The target is a peptidase S26 domain-containing protein from Streptosporangiales, and the sequence shown may be a single domain of it. The binder is a nanobody, and both chains are numbered sequentially rather than by an antibody scheme.

Target sequence: MRSRLHRRLLLLVVPLAASALLVARRRLVVVRVRGTSMVPTLQPGDRVLLRRAPAERLRRGQIVVLEPIGLEGQWGTGPLPDPAAADWLVKRIAAMPGDPVPEEVVDQQGLPAGTVVPPGQLVVLGDGVHSSDSRVWGYVPFDRVLGVMLRPLSSMS

Starting nanobody: QVQLQESGGGLVQAGGSLTLSCAVSGLTSNLNEIGWFRQAPGKEREFVAAIQLIGGKTYYTDSVKGRFTISRDNAKNTVFLQMNSLKPEDTAVYYCAATDKLLGDDYDDLGLWDYWGQGTQVTVSS

Predicted structure:
Amino acid sequence: MRSRLHRRLLLLVVPLAASALLVARRRLVVVRVRGTSMVPTLQPGDRVLLRRAPAERLRRGQIVVLEPIGLEGQWGTGPLPDPAAADWLVKRIAAMPGDPVPEEVVDQQGLPAGTVVPPGQLVVLGDGVHSSDSRVWGYVPFDRVLGVMLRPLSSMS
Amino acid sequence: QVQLQESGGGLVQAGGSLTLSCAVSGLTSNLNEIGWFRQAPGKEREFVAAIQLIGGKTYYTDSVKGRFTISRDNAKNTVFLQMNSLKPEDTAVYYCAATDKLLGDDYDDLGLWDYWGQGTQVTVSS
């Protein structure tokens, strides 16, 4: 009785653990920080572990990785590029839909006082003094976000 | 990597005009501003003009306002400096520079500009 139950439990637990590990590997990405837009929170050359995230899991205060705006001031559409093959920006979510737009963004974008973030859009800011972010770009569409930073890796980089 | 290549320098008489060009290539997706600096012999490099790529806002040092115009051709990733009413004091090597930063009032801080061209000579004879 006991040895058959033990073997049945092992036959279930090992495949479930392997499947969970494979799923976790597909959802986790490492990116390298470029520039000073997140100083002092992140330094140039730091590596960050991020989780790919759907829009409904985004929250104010999270650090996100996103596809850059185009030089004509236009966001991309469709699927995001392969994380290994593209340049990415790292910024903090400053406002979610329904939140007030931060005053610096209101002023720089010429928005009415009391403007709230529309559905499907974010406002992002870098932590660094000279960050180029929603102060220049305005709103960031949800579908340009690759994922959310889980933790920095790069005190060792 | 971003690469900047200046062209259009030369010799011109006082009161004349020149147009400088800066061709921008490489990984340009995160650039925010492109500008011009100049350095006369024995002097420090000084800010001349800049353009913000998104929105097109322009900045000028006081000594060139009304005489110089910065502009860009979006299709060709090229920034221009139109220099009119040139004076002998405008004689310098002119450098194109680029940054990924939002500079605000700090546009004359050389340390905030990440990429530089090799420069083009402008000589204004009296």

The site consists mostly of loops, including target residues 34–37, 68–73 and 130–132, with strand residue Leu89 and helix residues Gln108, Arg135 and Val136 alongside. Nothing has been tested at the bench: all structures and effects on binding are model predictions. Each trial is built on and compared with the incumbent, the best design up to that point.

## Trial 1: L27V

L27V leaves predicted binding about the same. In CDR1, leucine only grazes target Asp87, and the shorter valine grazes Asp87 and Arg34. Neither engages much surface, and the starting design remains the incumbent.

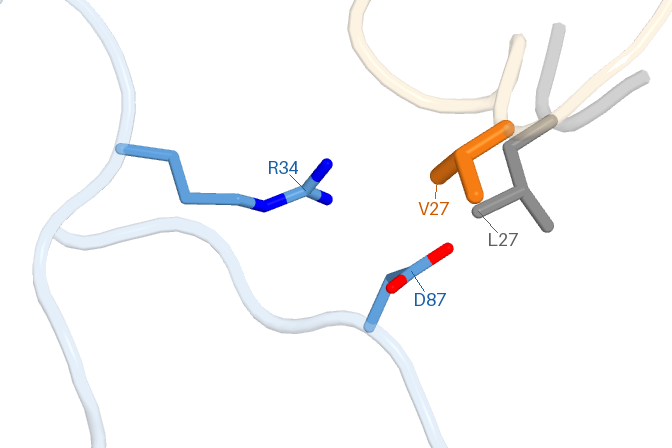
L27V near target Arg34 and Asp87, with the old side chain gray, the new one orange and target residues blue. Only one of the repeated predictions is pictured each time, with dashes for its possible hydrogen bonds; only those that persist from model to model count as bonds in the text.

## Trial 2: N32Y, I54L, D100N, L103Y

Together, N32Y, I54L, D100N and L103Y greatly reduce predicted binding and are dropped. In the incumbent, Asn32 (CDR1) rests against target Ser132, and Ile54 (CDR2) against Ile69, Gly73 and Val136. In CDR3, Asp100 skims target Gly35 and Ser132, and Leu103 skims His130. The model cannot place the variant reliably, and this trial cannot single out a cause.

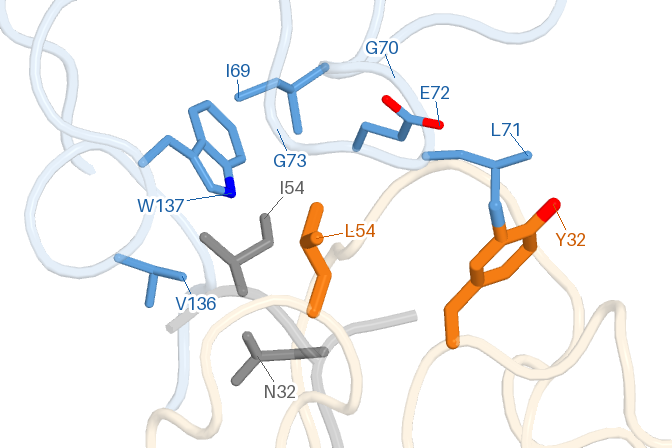
I54L and N32Y, with target residues including Ile69, Gly73 and Val136.

## Trial 3: S29Y

S29Y outperforms the incumbent in silico and replaces it. The CDR1 serine hardly reaches target Pro68 and Asp87, whereas tyrosine lies against both. Its broad ring probably covers surface that the small side chain leaves open.

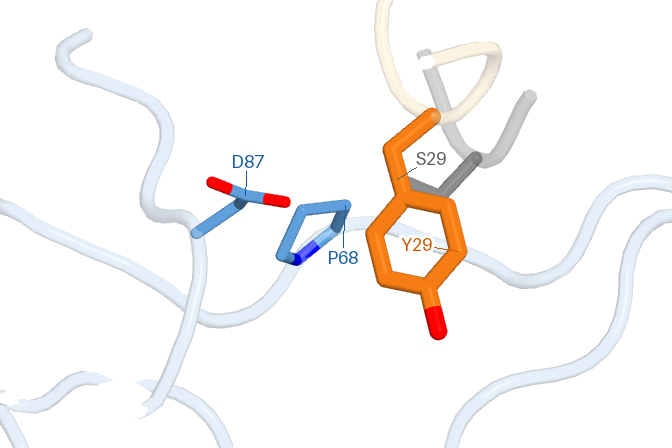
S29Y beside target Pro68 and Asp87.

## Trial 4: L112D

L112D is predicted to be strongly deleterious, so Leu112 stays. This CDR3 leucine leans on target His130, and with aspartate no dependable complex emerges. A short, charged side chain is probably a poor substitute for nonpolar contact with the histidine ring.

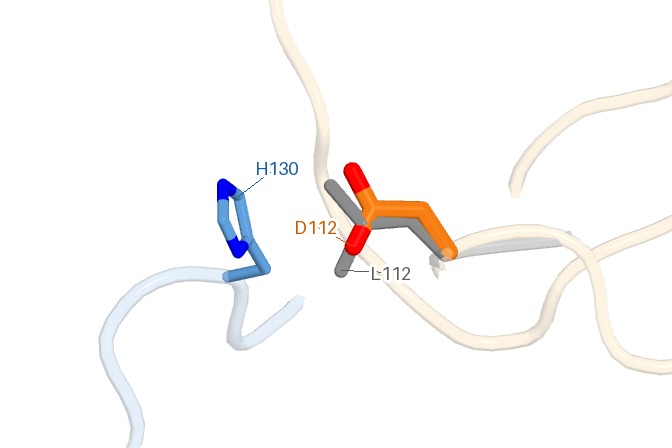
L112D overlaid on the incumbent's pose, next to target His130.

## Trial 5: D100N

With D100N, the design ranks far lower and is set aside. Binder Asp100 only brushes target Gly35 and Ser132, yet the variant has no trustworthy placement. Those light contacts do not explain the loss. Asparagine is similar in size but neutral, so the charge or hydrogen-bond pattern of aspartate may matter. This change alone could account for trial 2.

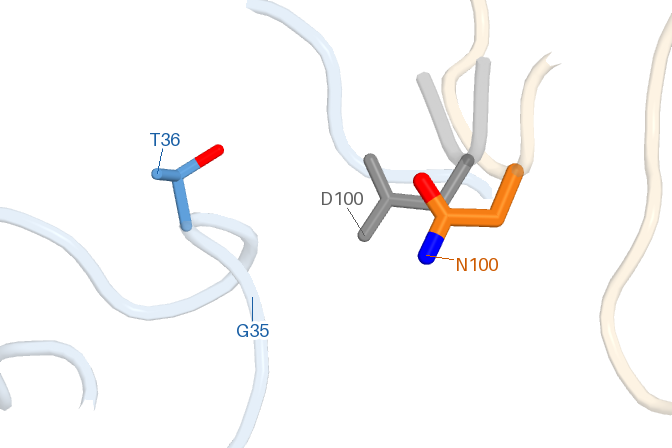
D100N near target Gly35 and Thr36.

## Trial 6: L102A, L103I, D106T, L112V

The CDR3 changes L102A, L103I, D106T and L112V make the design much less likely to bind, by the model, and none is kept. All four original residues meet target His130: Leu102 through a main-chain hydrogen bond, Leu103 lightly, Asp106 through a hydrogen bond and Leu112 through nonpolar contact. Leu102 also covers target Ser132, Arg135 and Val136. The variant's position is uncertain, and trimming several side chains around one patch may remove too much support.

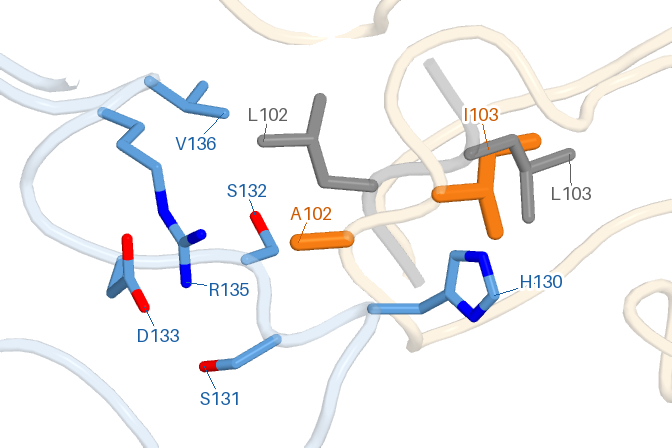
L102A and L103I overlaid on the incumbent's pose, near target His130, Ser132, Arg135 and Val136.

## Trial 7: N30F

N30F improves predicted binding and joins the incumbent. The CDR1 asparagine scarcely meets target Leu89, while phenylalanine settles against Arg34 and Gly35. A flat ring plausibly suits an arginine side chain and the exposed backbone of glycine.

Binder Tyr29 also gains target Arg34 and Leu89, and Ile54 trades Gly73 for Trp137. The hydrogen bond from binder Asp106 to His130 disappears, suggesting that it is dispensable.

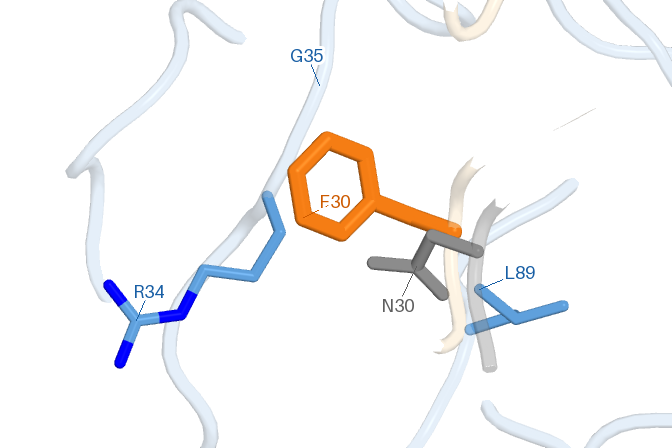
N30F with target Arg34, Gly35 and Leu89.

## Trial 8: E33S, Q52R, G55K, L102F

Combining E33S, Q52R, G55K and L102F gives a design that ranks higher and becomes the incumbent. In CDR2, Gly55 only skims target Leu71, but Lys55 forms a main-chain hydrogen bond with it and lies against Gly73. In CDR3, Phe102 preserves leucine's backbone bonds to target His130 and its contacts with Ser132 and Val136, while exchanging Arg135 for Gln108.

Binder position 33 has no lasting contact either way, Arg52 touches target Val136 less than glutamine does, and Ile54 loses Trp137. The gain cannot be assigned to any one change.

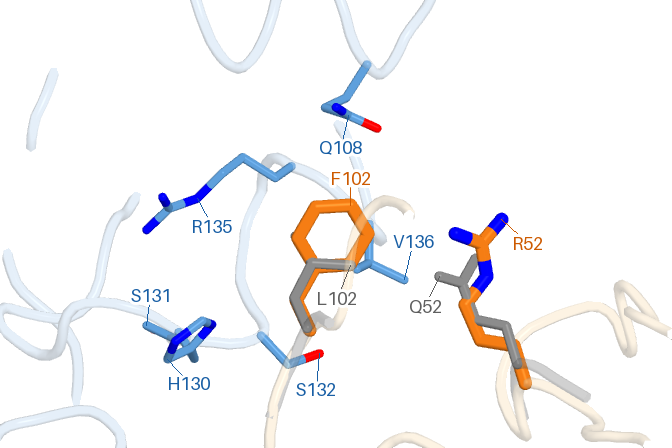
L102F and Q52R, with target residues including Gln108, His130 and Val136.

## Trial 9: Y29V, F30W, K55L

A variant carrying Y29V, F30W and K55L underperforms in silico and is discarded. Val29 gives up tyrosine's contacts with target Arg34, Asp87 and Leu89. Trp30 leaves Arg34 and Gly35 for Pro68, Asp87 and Leu89, and Leu55 loses lysine's hold on Leu71 and Gly73. Binder Leu27, Asn32 and Asp100 also lose contacts, though Phe102 gains one with target His130. The larger ring at position 30 apparently does not make up for the combined losses.

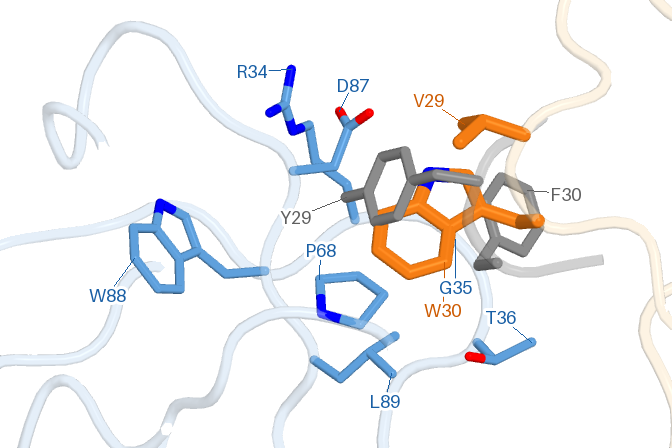
F30W and Y29V, with target residues including Arg34, Asp87 and Leu89.

## Trial 10: F102P

F102P sharply reduces predicted binding, and Phe102 is retained. Phenylalanine covers target Gln108, Ser132 and Val136 while its backbone bonds to His130, but the proline variant cannot be docked with any certainty. Proline has no backbone NH to donate, restricts the loop and offers less surface, any of which could disrupt this contact.

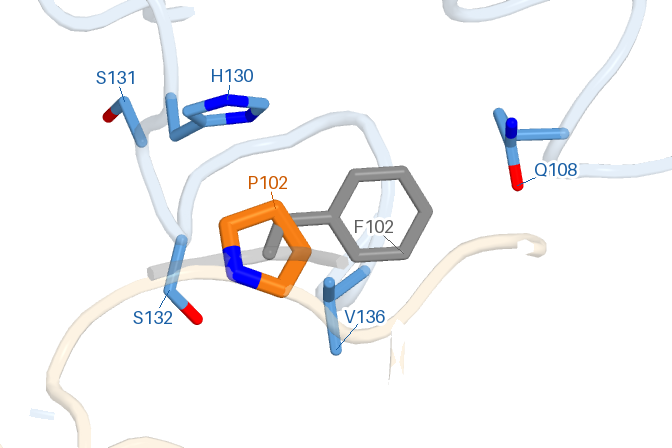
F102P near target Gln108, His130, Ser132 and Val136.

## Trial 11: L110P

L110P is predicted to be roughly neutral, so the incumbent stands. Neither residue at this CDR3 position keeps in contact with the target, which may be why proline is tolerated here.

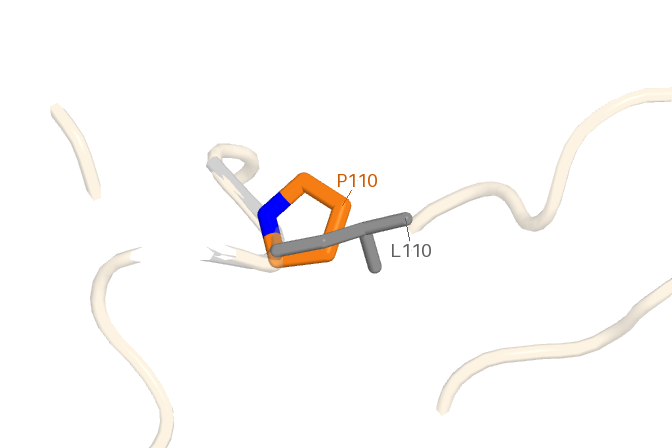
L110P, with no target residue close enough to be drawn.

## Trial 12: Y29S, F30I, F102Y

Y29S, F30I and F102Y together rank far lower and are not adopted. Ser29 hydrogen-bonds to target Asp87 but loses Arg34 and Leu89, and Ile30 keeps Arg34 but loses Gly35. Tyr102 retains the backbone bonds to His130 and now hydrogen-bonds to Gln108. The new polar contacts seem not to offset the loss of both CDR1 rings, although the individual effects cannot be separated.

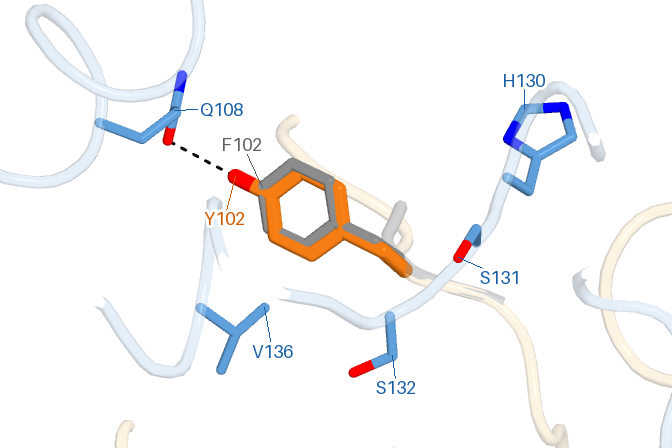
F102Y with target Gln108, His130, Ser132 and Val136.

## Trial 13: G104P, L110P, D114S

With G104P, L110P and D114S in CDR3, predicted binding is improved, and all three enter the incumbent. Pro104 just reaches target Gln108, where glycine makes no lasting contact, and binder Leu103 now rests on His130. Positions 110 and 114 remain clear of the target. Proline may steady the loop, but the contacts explain little. Since L110P alone is about neutral, the gain probably involves at least one of the other changes.

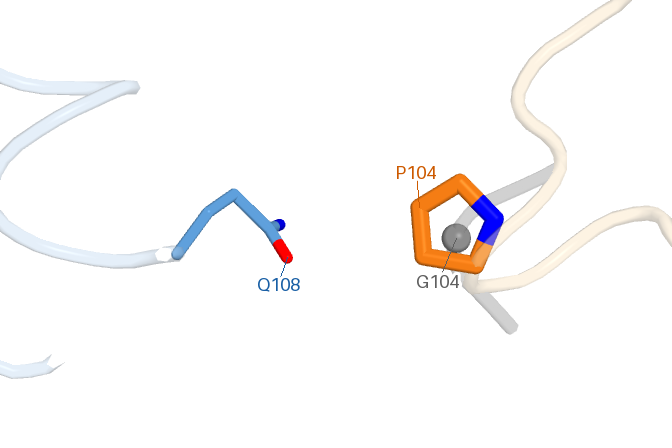
G104P near target Gln108.

## Trial 14: Y29V

On its own, Y29V is predicted to be deleterious, and Tyr29 stays. Valine touches target Pro68 and Asp87 but lacks tyrosine's contacts with Arg34 and Leu89. Binder Phe30 shifts from target Gly35 to Leu89, and Asp100 loses Gly35 and a hydrogen bond to Thr36. Ile54 gains target Trp137 and Phe102 another backbone bond to His130, but these do not compensate. The tyrosine ring may help position neighbouring residues as well as cover the target.

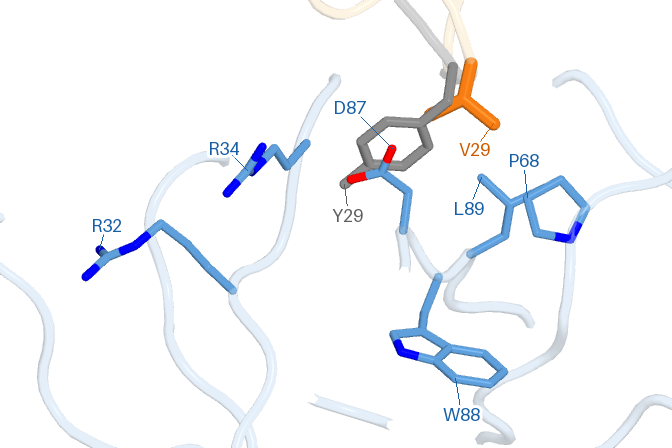
Y29V with target Arg34, Pro68, Asp87 and Leu89.

## Trial 15: F30H

F30H underperforms by a wide margin in silico and is dropped. Histidine only brushes target Arg34 and Gly35, where phenylalanine sits snugly, and binder Asp100 also loses Gly35. Aromaticity alone seems insufficient, since the smaller, more polar ring covers this patch poorly.

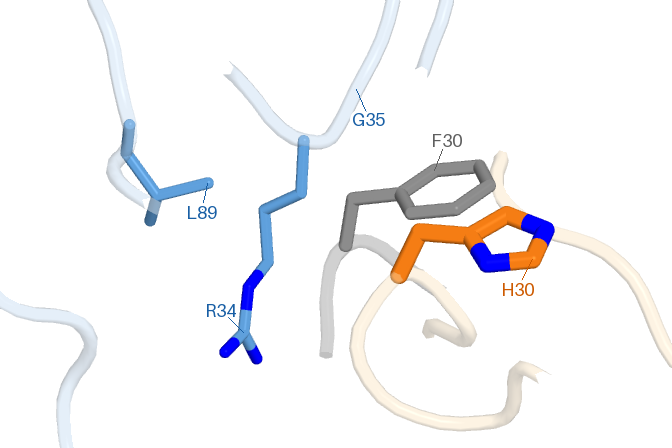
F30H beside target Arg34, Gly35 and Leu89.

## Trial 16: Y29S, K55G, D106Y, D108P

The set Y29S, K55G, D106Y and D108P is far less likely to bind, by the model, so the incumbent holds. Ser29 swaps tyrosine's broad contact for a hydrogen bond to target Asp87. Gly55 loses the main-chain bond to Leu71 and the contact with Gly73. In CDR3, Tyr106 meets target His130 more fully than aspartate does, but binder Leu112 loses it, and position 108 stays off the target. Reverting position 29 probably contributes, given trial 3, but the other changes may too.

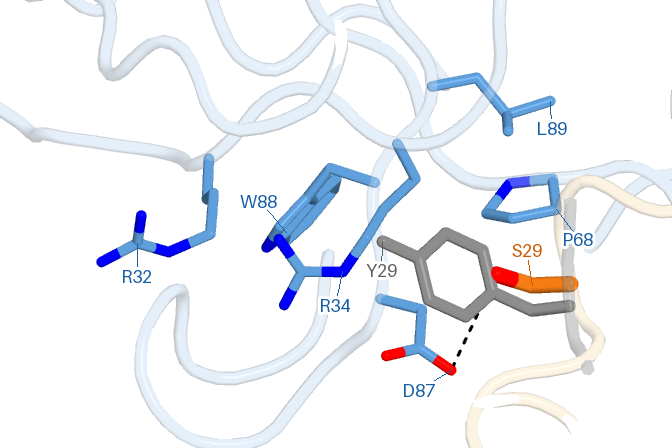
Y29S with target residues including Arg34, Asp87 and Leu89.

## Trial 17: F102M

Predicted binding is essentially unchanged by F102M, and the incumbent keeps Phe102. Methionine preserves the main-chain bond to target His130 and the contacts with Arg135 and Val136, but loses Gln108 and Ser132. Binder Pro104 takes up contact with His130 as Leu103 and Leu112 let go. A sizeable nonpolar side chain appears sufficient here, with or without a ring.

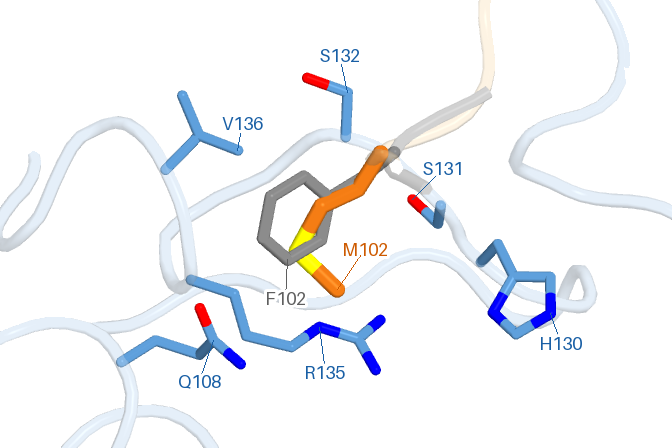
F102M near target His130, Arg135 and Val136.

## The resulting design

The best design is that of trial 13, carrying S29Y, N30F, E33S, Q52R, G55K, L102F, G104P, L110P and D114S. It ranks far higher in silico than the starting nanobody, and its interface is modelled with confidence.

Final sequence: QVQLQESGGGLVQAGGSLTLSCAVSGLTYFLNSIGWFRQAPGKEREFVAAIRLIKGKTYYTDSVKGRFTISRDNAKNTVFLQMNSLKPEDTAVYYCAATDKFLPDDYDDPGLWSYWGQGTQVTVSS

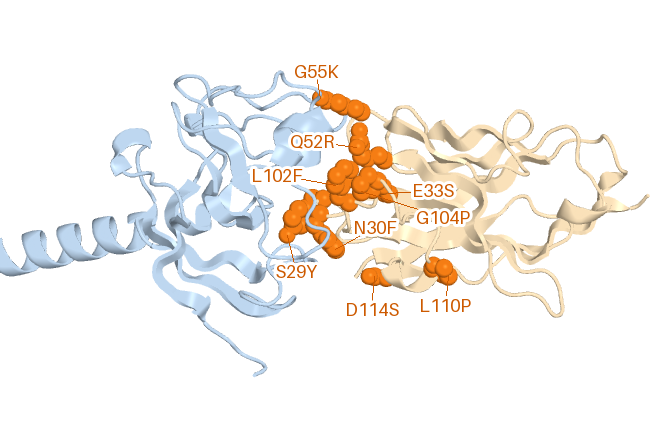
The final complex, with the target pale blue, the binder pale orange and side chains that differ from the start as orange spheres.

## What the target wants

The predictions favor two large rings in CDR1: Tyr29 across target Arg34, Asp87 and Leu89, and Phe30 against Arg34 and Gly35. Each is supported by a trial that changes it alone. Nearby, binder Leu27 meets target Arg34 and Asn32 hydrogen-bonds to Ser132. In CDR2, Ile54 covers target Ile69, Leu71 and Val136, while Lys55 bonds to the Leu71 backbone, though neither position is tested alone.

In CDR3, the model favors aspartate at 100, which together with Lys101 hydrogen-bonds to target Thr36. Position 102 suits a bulky nonpolar residue, such as phenylalanine, methionine or leucine, whose backbone can pair with target His130. Binder Lys101, Leu103 and Leu112 surround that histidine.

The predictions argue against serine or valine at 29, asparagine or histidine at 30, asparagine at 100, proline at 102 and aspartate at 112. Proline is accommodated at 104 and 110, where there is little or no target contact to disturb.